Scientist: The target is a putative gamma-glutamylcyclotransferase from Rhodobacterales, with this sequence: MADIFLYGTLCDLELLQICLGRSLDEIDKQPARLDNYSVFWVKGRNFPVIKFVEGASAQGLVLFDLSNDELSRLDFYEGSFNYELRKVSIYIENKQLSDHTNMVEAQVYFNMDEKIEVGDQWSLRNWQAEFGVVSRRVAIEFMQLHNLSDEINLLMEYENIYSRVFKN

The starting minibinder is: MKSLLRQLLEKHPEALAEHRAAFQAYLDDPDADDEYFLAPEKVQRDDGTYLIIRVVRLSDMEVVEEFEAKI

Folding the sequences together gives this model.
């Protein structure tokens, strides 16, 4: 069981449901923020990266008590793009009187390429408008491969699926 | 689907040998990548690991063929 803070494309609930392989109705999910980080588009790409930026804050969604299968599915999706989990402290943003009591430990996917070039400030709404439909269709097929991570070239298969879906 | 079929055949040539002719039929079909995708699954059983390979038709999402091999 694990608690995961999401900040990027998986904050799109339709995409998240496709990746987890089940309805989100019974998953405890809360708005949250990670202080001293900001989220950017990867330069020339259609997905984001989180970077340390002192004084900034990254908005996102924390998922609580994910099963081993759900974690494996997220690791498959994120790990195909060189993301790995690291522990952080986040604030759960709720309507309670004291926000200071809502700091919890969670894990966040960080891109392991420290030289990755960033573009503009990330916008989920802009991603949803421009890439959301294609990305969700791709994920339906791509996630069928989640149990085969050690059998095939996953990045090549992702690109093959994306190219076919985008063209059609 | 063709890229994935080639990779699985290369990775497990002996386990998938009995299915090679059926796979080759898809590889030779110029429309296969537009009509089908694969939904493969690794399954753990008491006697080992199995690879279940389902061919899914894109037009109606129906499984039209299924292959099984112990790997």

Colleague: All structures and binding outcomes here are computed, not measured.

Scientist: What does L4F/E41M/L51Y/I71V do to the binder?

Colleague: It is predicted to bind far worse. In the parent, our best design so far, Leu4 in the first helix rests against the target's Ile152, while the other mutated residues only graze the target. Phenylalanine may be too bulky there, but without a reliable pose the cause stays open.

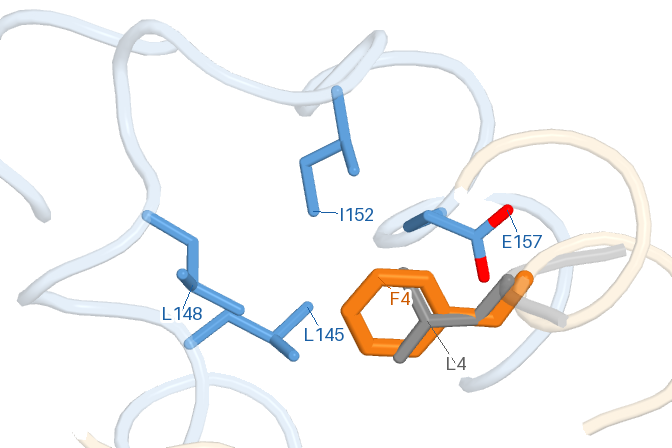
L4F overlaid on the parent's pose near target Leu145, Ile152 and Glu157, with the old side chain gray, the new one orange and target residues blue. The close-ups each come from a single predicted structure, whose polar contacts are dashed; the discussion ignores those that don't recur across predictions.

Scientist: And S3M/A39Y/L58Y/I71N?

Colleague: Predicted binding is again far worse. Methionine cannot reproduce the hydrogen bonds from Ser3's hydroxyl to the target's Glu157 and Asn160, and tyrosine needs much more room than Ala39 occupies against target Gln144. Either could matter, though the pose is uncertain.

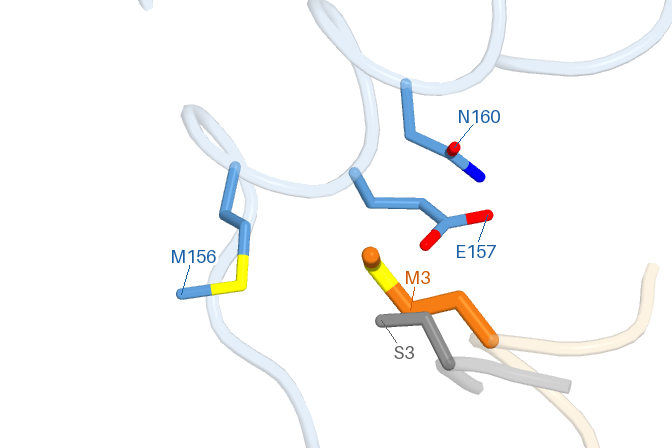
S3M beside target Met156, Glu157 and Asn160.

Scientist: What about Q7F/K11R, both in the first helix?

Colleague: That design is predicted to bind worse, with no dependable pose. The parent's Gln7 lies against the target's Ile152 and Met156 and hydrogen-bonds to Glu157 and the Asn153 backbone, bonds a phenyl ring cannot make. Arginine keeps Lys11's charge, but perhaps not its hydrogen bond to the target's Asp150 backbone.

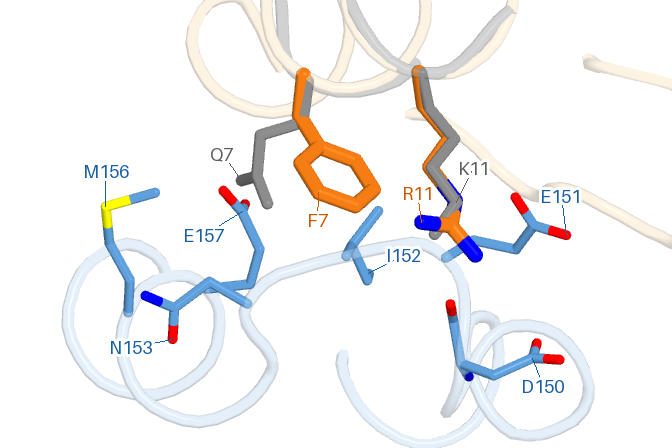
Q7F/K11R overlaid on the parent's pose near target Asp150, Asn153 and Glu157.

Scientist: How does Q7M/L8F/K11H/D34N fare?

Colleague: Worse than the parent, by prediction. Methionine is close to glutamine in size but lacks its amide, and histidine has less reach than Lys11. Binder Leu8 and Asp34 had only marginal contacts. Lost hydrogen bonds are a plausible cause, but the model cannot place this binder with confidence.

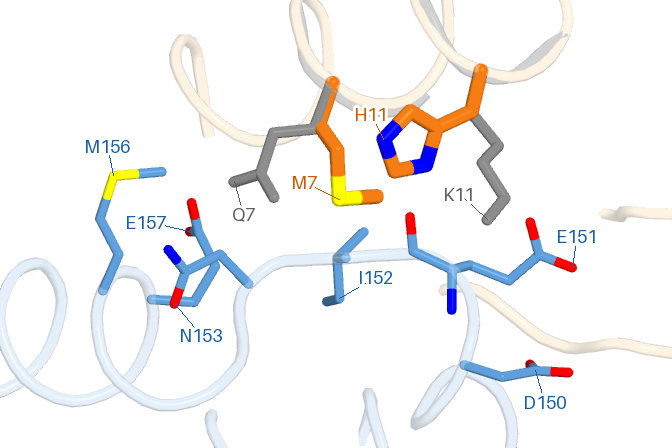
Q7M/K11H overlaid on the parent's pose near target Glu151, Ile152 and Glu157.

Scientist: Next is S3T/L4I/Q7R/F37L.

Colleague: It is expected to bind worse, and its placement is unclear. Arginine might seem suited to the target's Glu157, but it is longer than Gln7 and may not fit the same bonding geometry. The design also alters Ser3 and Leu4, and removes the first strand's Phe37 ring from against target Glu141.

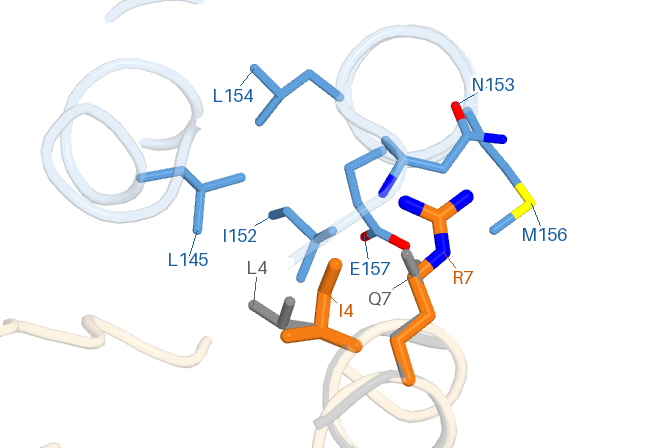
Q7R/L4I overlaid on the parent's pose near target Ile152, Asn153 and Glu157.

Scientist: Suppose the combination is L4I/Q7R/A39S/V55F?

Colleague: The prediction is worse binding, again without a trustworthy pose. Binder Val55 had no steady target contact, and A39S adds only a hydroxyl beside target Gln144. Losing Gln7 is a recurring suspect, but L4I also recurs from the previous design.

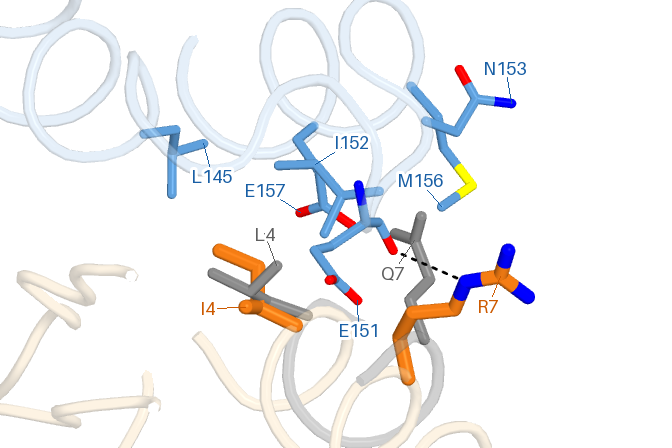
Q7R/L4I beside target Ile152, Met156 and Glu157.

Scientist: And Q7R/H12Y/A21D/F37Y?

Colleague: This too is predicted to bind worse, with no settled pose. It keeps Leu4 but replaces His12, the loop residue that hydrogen-bonds to target Glu151. Every replacement of Gln7 has accompanied a setback, which suggests its amide matters, although it has never changed alone.

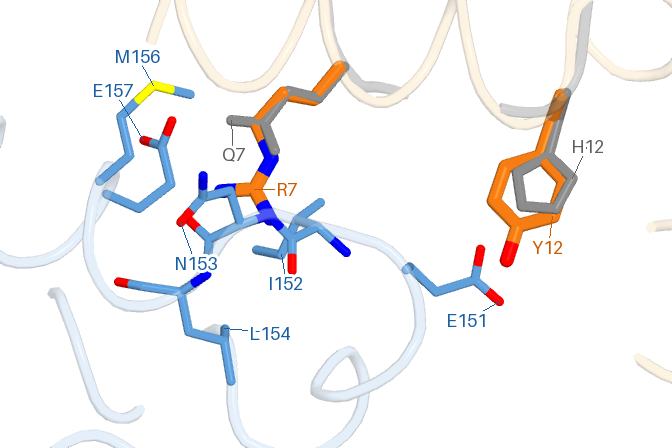
Q7R/H12Y overlaid on the parent's pose near target Glu151, Asn153 and Glu157.

Scientist: What happens with L4N/P40V/E41Y/K42L?

Colleague: Modelled binding gets far worse. In the parent's first strand, Pro40 sits against the target's Leu145 and Leu148, while Lys42 touches Leu148 and forms salt bridges with Asp150 and Glu151. Leucine cannot pair with those acids, and Asn4 is a polar substitute at a greasy contact. With no reliable pose, these remain hypotheses.

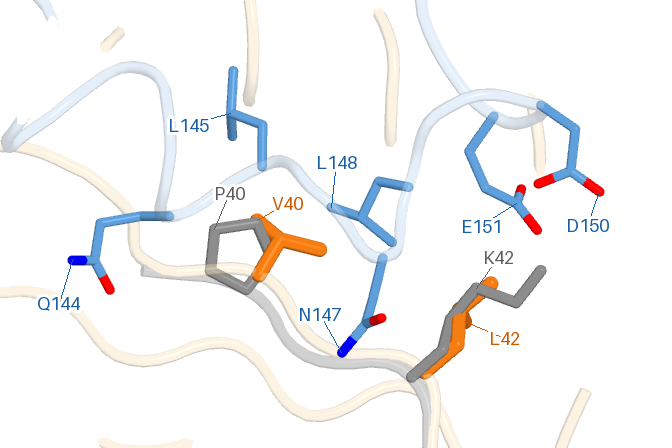
K42L/P40V overlaid on the parent's pose near target Leu148, Asp150 and Glu151.

Scientist: What does L38K do by itself?

Colleague: It is predicted to bind worse, and the pose becomes uncertain. Leu38 only brushes the target's Gln144, so contacts don't explain this. Perhaps the leucine supports the binder's own fold.

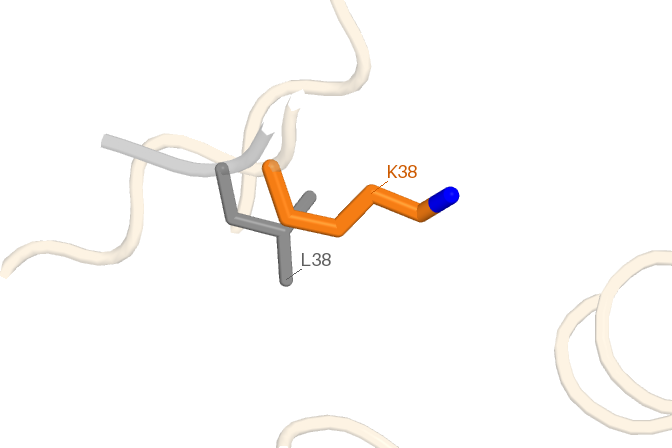
L38K, with no target residue close enough to be drawn.

Scientist: How about K11R/K42N?

Colleague: Far worse binding is predicted. Both parent lysines meet the target's acidic loop at Asp150 and Glu151. Asparagine is short and neutral, so it cannot keep Lys42's salt bridges, but K11R may contribute too, and there is no dependable pose to check.

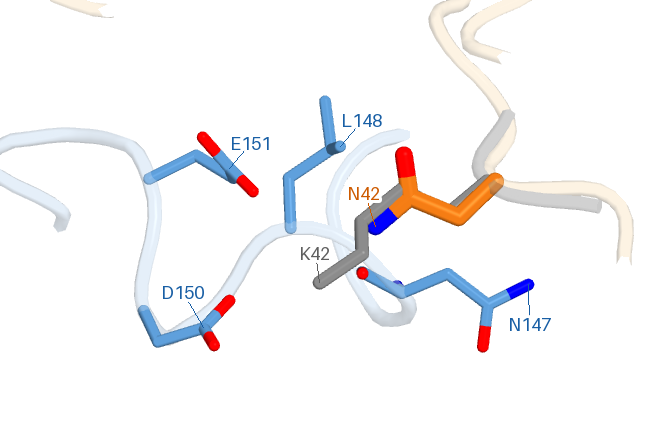
K42N overlaid on the parent's pose near target Leu148, Asp150 and Glu151.

Scientist: And K42H alone?

Colleague: This one is predicted to bind better and becomes the parent. His42 still lies against the target's Leu148 and hydrogen-bonds to Glu151. The salt bridges disappear, as does Lys11's bond to the target's Asp150 backbone, so the contacts don't readily explain the gain. They suggest that packing combined with a polar link to Glu151 can suffice.

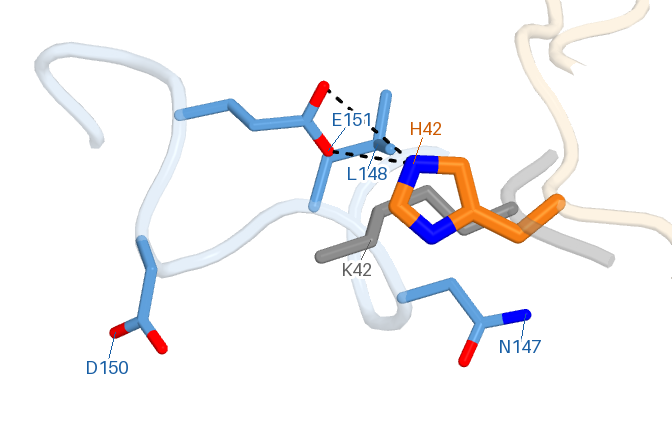
K42H beside target Leu148, Asp150 and Glu151.

Scientist: From that parent, what does K11M/F37A/A39G/L51Y give?

Colleague: A design expected to bind far worse, with no clear pose. It removes Lys11's charge beside target Glu151, Phe37's ring against Glu141 and Ala39's methyl against Gln144. Glycine may also loosen the strand, while L51Y adds bulk near target Leu148. Their effects cannot be separated.

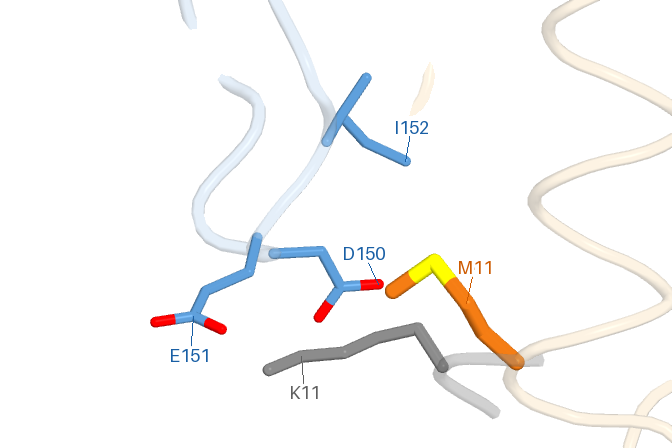
K11M beside target Asp150, Glu151 and Ile152.

Scientist: What about L4I/F37Y/A39S/M61D?

Colleague: It is predicted to bind better, and all four mutations carry forward. Ile4 shifts from the target's Ile152 to Leu145 and Glu157. Tyr37 keeps the contact with Glu141 and extends to Gln144, to which Ser39 now hydrogen-bonds. Asp61, in a loop where methionine had no steady contact, forms a salt bridge with target Arg137, although His42 loses its packing against Leu148.

No single mutation can take the credit. L4I, F37Y and A39S all appeared in poorer designs alongside Q7R, so a mutation can be tolerated even when the combination it first arrives in fares badly.

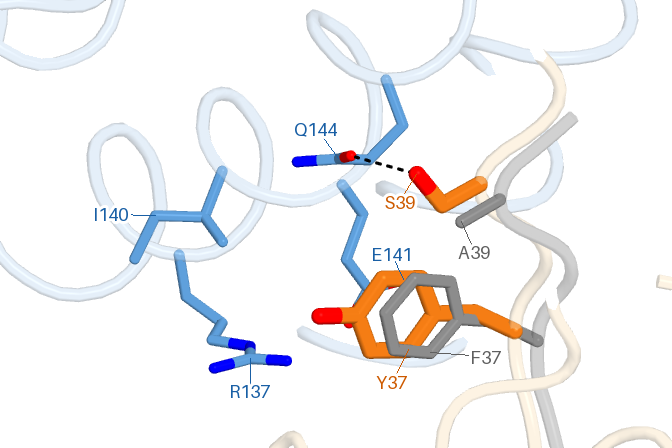
F37Y/A39S beside target Arg137, Glu141 and Gln144.

Scientist: How do the loop mutations D34N/L58I compare?

Colleague: Predicted binding is better, making this the parent. Ile58 rests against the target's Arg164 as leucine did. Asn34 grazes Arg164 like the aspartate before it, and now also Asn168. Such small contact changes leave the gain unexplained.

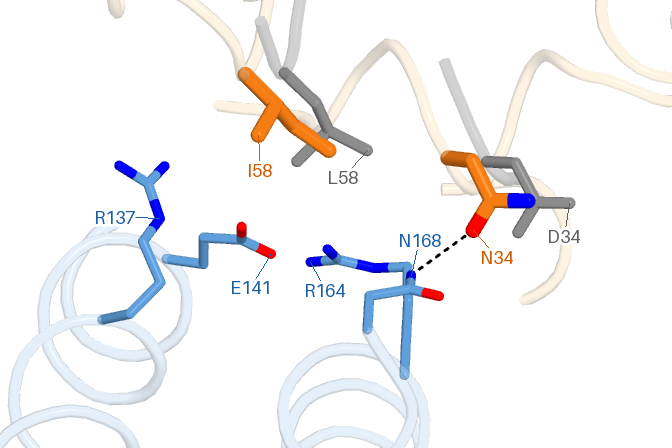
L58I/D34N beside target Arg164 and Asn168.

Scientist: And P40L/I58M?

Colleague: The pair is predicted to bind far worse, so the parent stays. Leu40 retains proline's contacts with the target's Leu145 and Leu148 and adds a backbone hydrogen bond with Gln144, while Met58 still meets Arg164. Binder Ile4, Lys11 and His42 gain contacts, although Leu8 loses its packing on target Leu148. More contacts evidently need not mean a better prediction. Proline's rigidity may matter, but I58M could also be responsible.

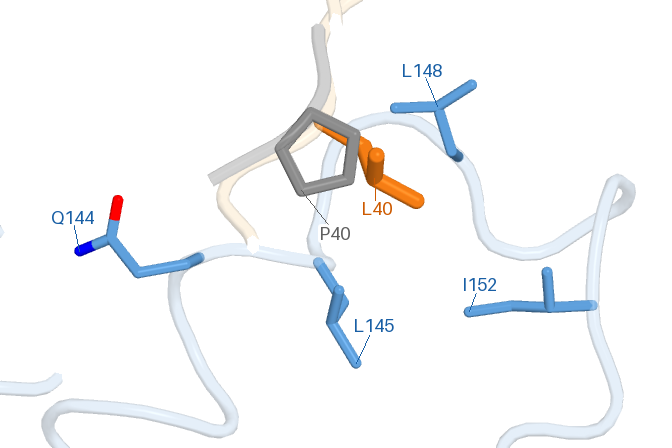
P40L beside target Gln144, Leu145 and Leu148.

Scientist: What does E14K/L38I/H42K/V56I do?

Colleague: It is predicted to bind better and is kept. Where His42 packed against and hydrogen-bonded to target Glu151, the restored lysine forms a salt bridge and also lies against Leu148, while binder Leu8 loses that contact. Lys14 has no steady target contact, and Ile38 and Ile56 only skim the surface. Histidine was favored when changed alone, so either the best residue depends on its surroundings or the other mutations supply the gain.

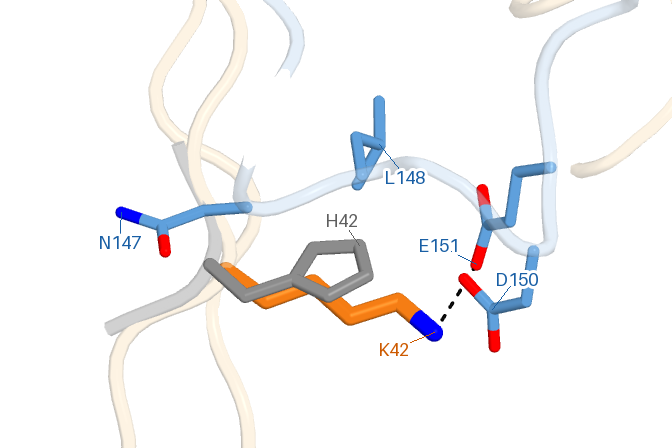
H42K beside target Leu148, Asp150 and Glu151.

Scientist: Which design is best overall?

Colleague: That last one, which has a confidently modelled interface and is predicted to bind far better than the start. It carries L4I/E14K/D34N/F37Y/L38I/A39S/V56I/L58I/M61D, with lysine back at position 42.

Its sequence is: MKSILRQLLEKHPKALAEHRAAFQAYLDDPDADNEYYISPEKVQRDDGTYLIIRVIRISDDEVVEEFEAKI

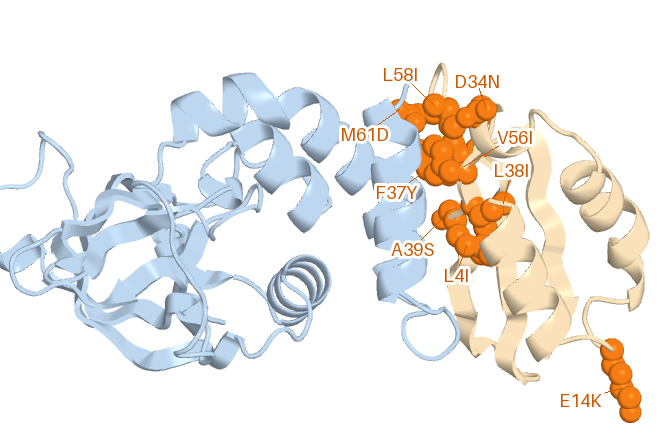
The final complex, with the target pale blue, the binder pale orange and side chains that differ from the start as orange spheres.

Scientist: So what does this target want from a binder?

Colleague: The predictions favor nonpolar packing bordered by well-placed polar groups. Binder Ile4, Pro40 and Leu51 cover the target's Leu145 and Leu148. Small, polar Ser3 bonds to target Glu157, as does Gln7, whose amide also reaches the Asn153 backbone. The target's Glu151 suits basic or hydrogen-bonding partners: Lys11, His12 and lysine or histidine at 42.

Along the strand, they favor an aromatic ring at binder position 37 against target Glu141 and Gln144, and a small residue such as serine at 39. In the loops, acidic Asp61 pairs with target Arg137, and the Asp33 backbone bonds to Arg164.

The predictions argue against lysine at binder position 38. They also caution against replacing Gln7 or Pro40, removing the ring at 37, or putting leucine or asparagine at 42, though those lessons come only from combined mutations.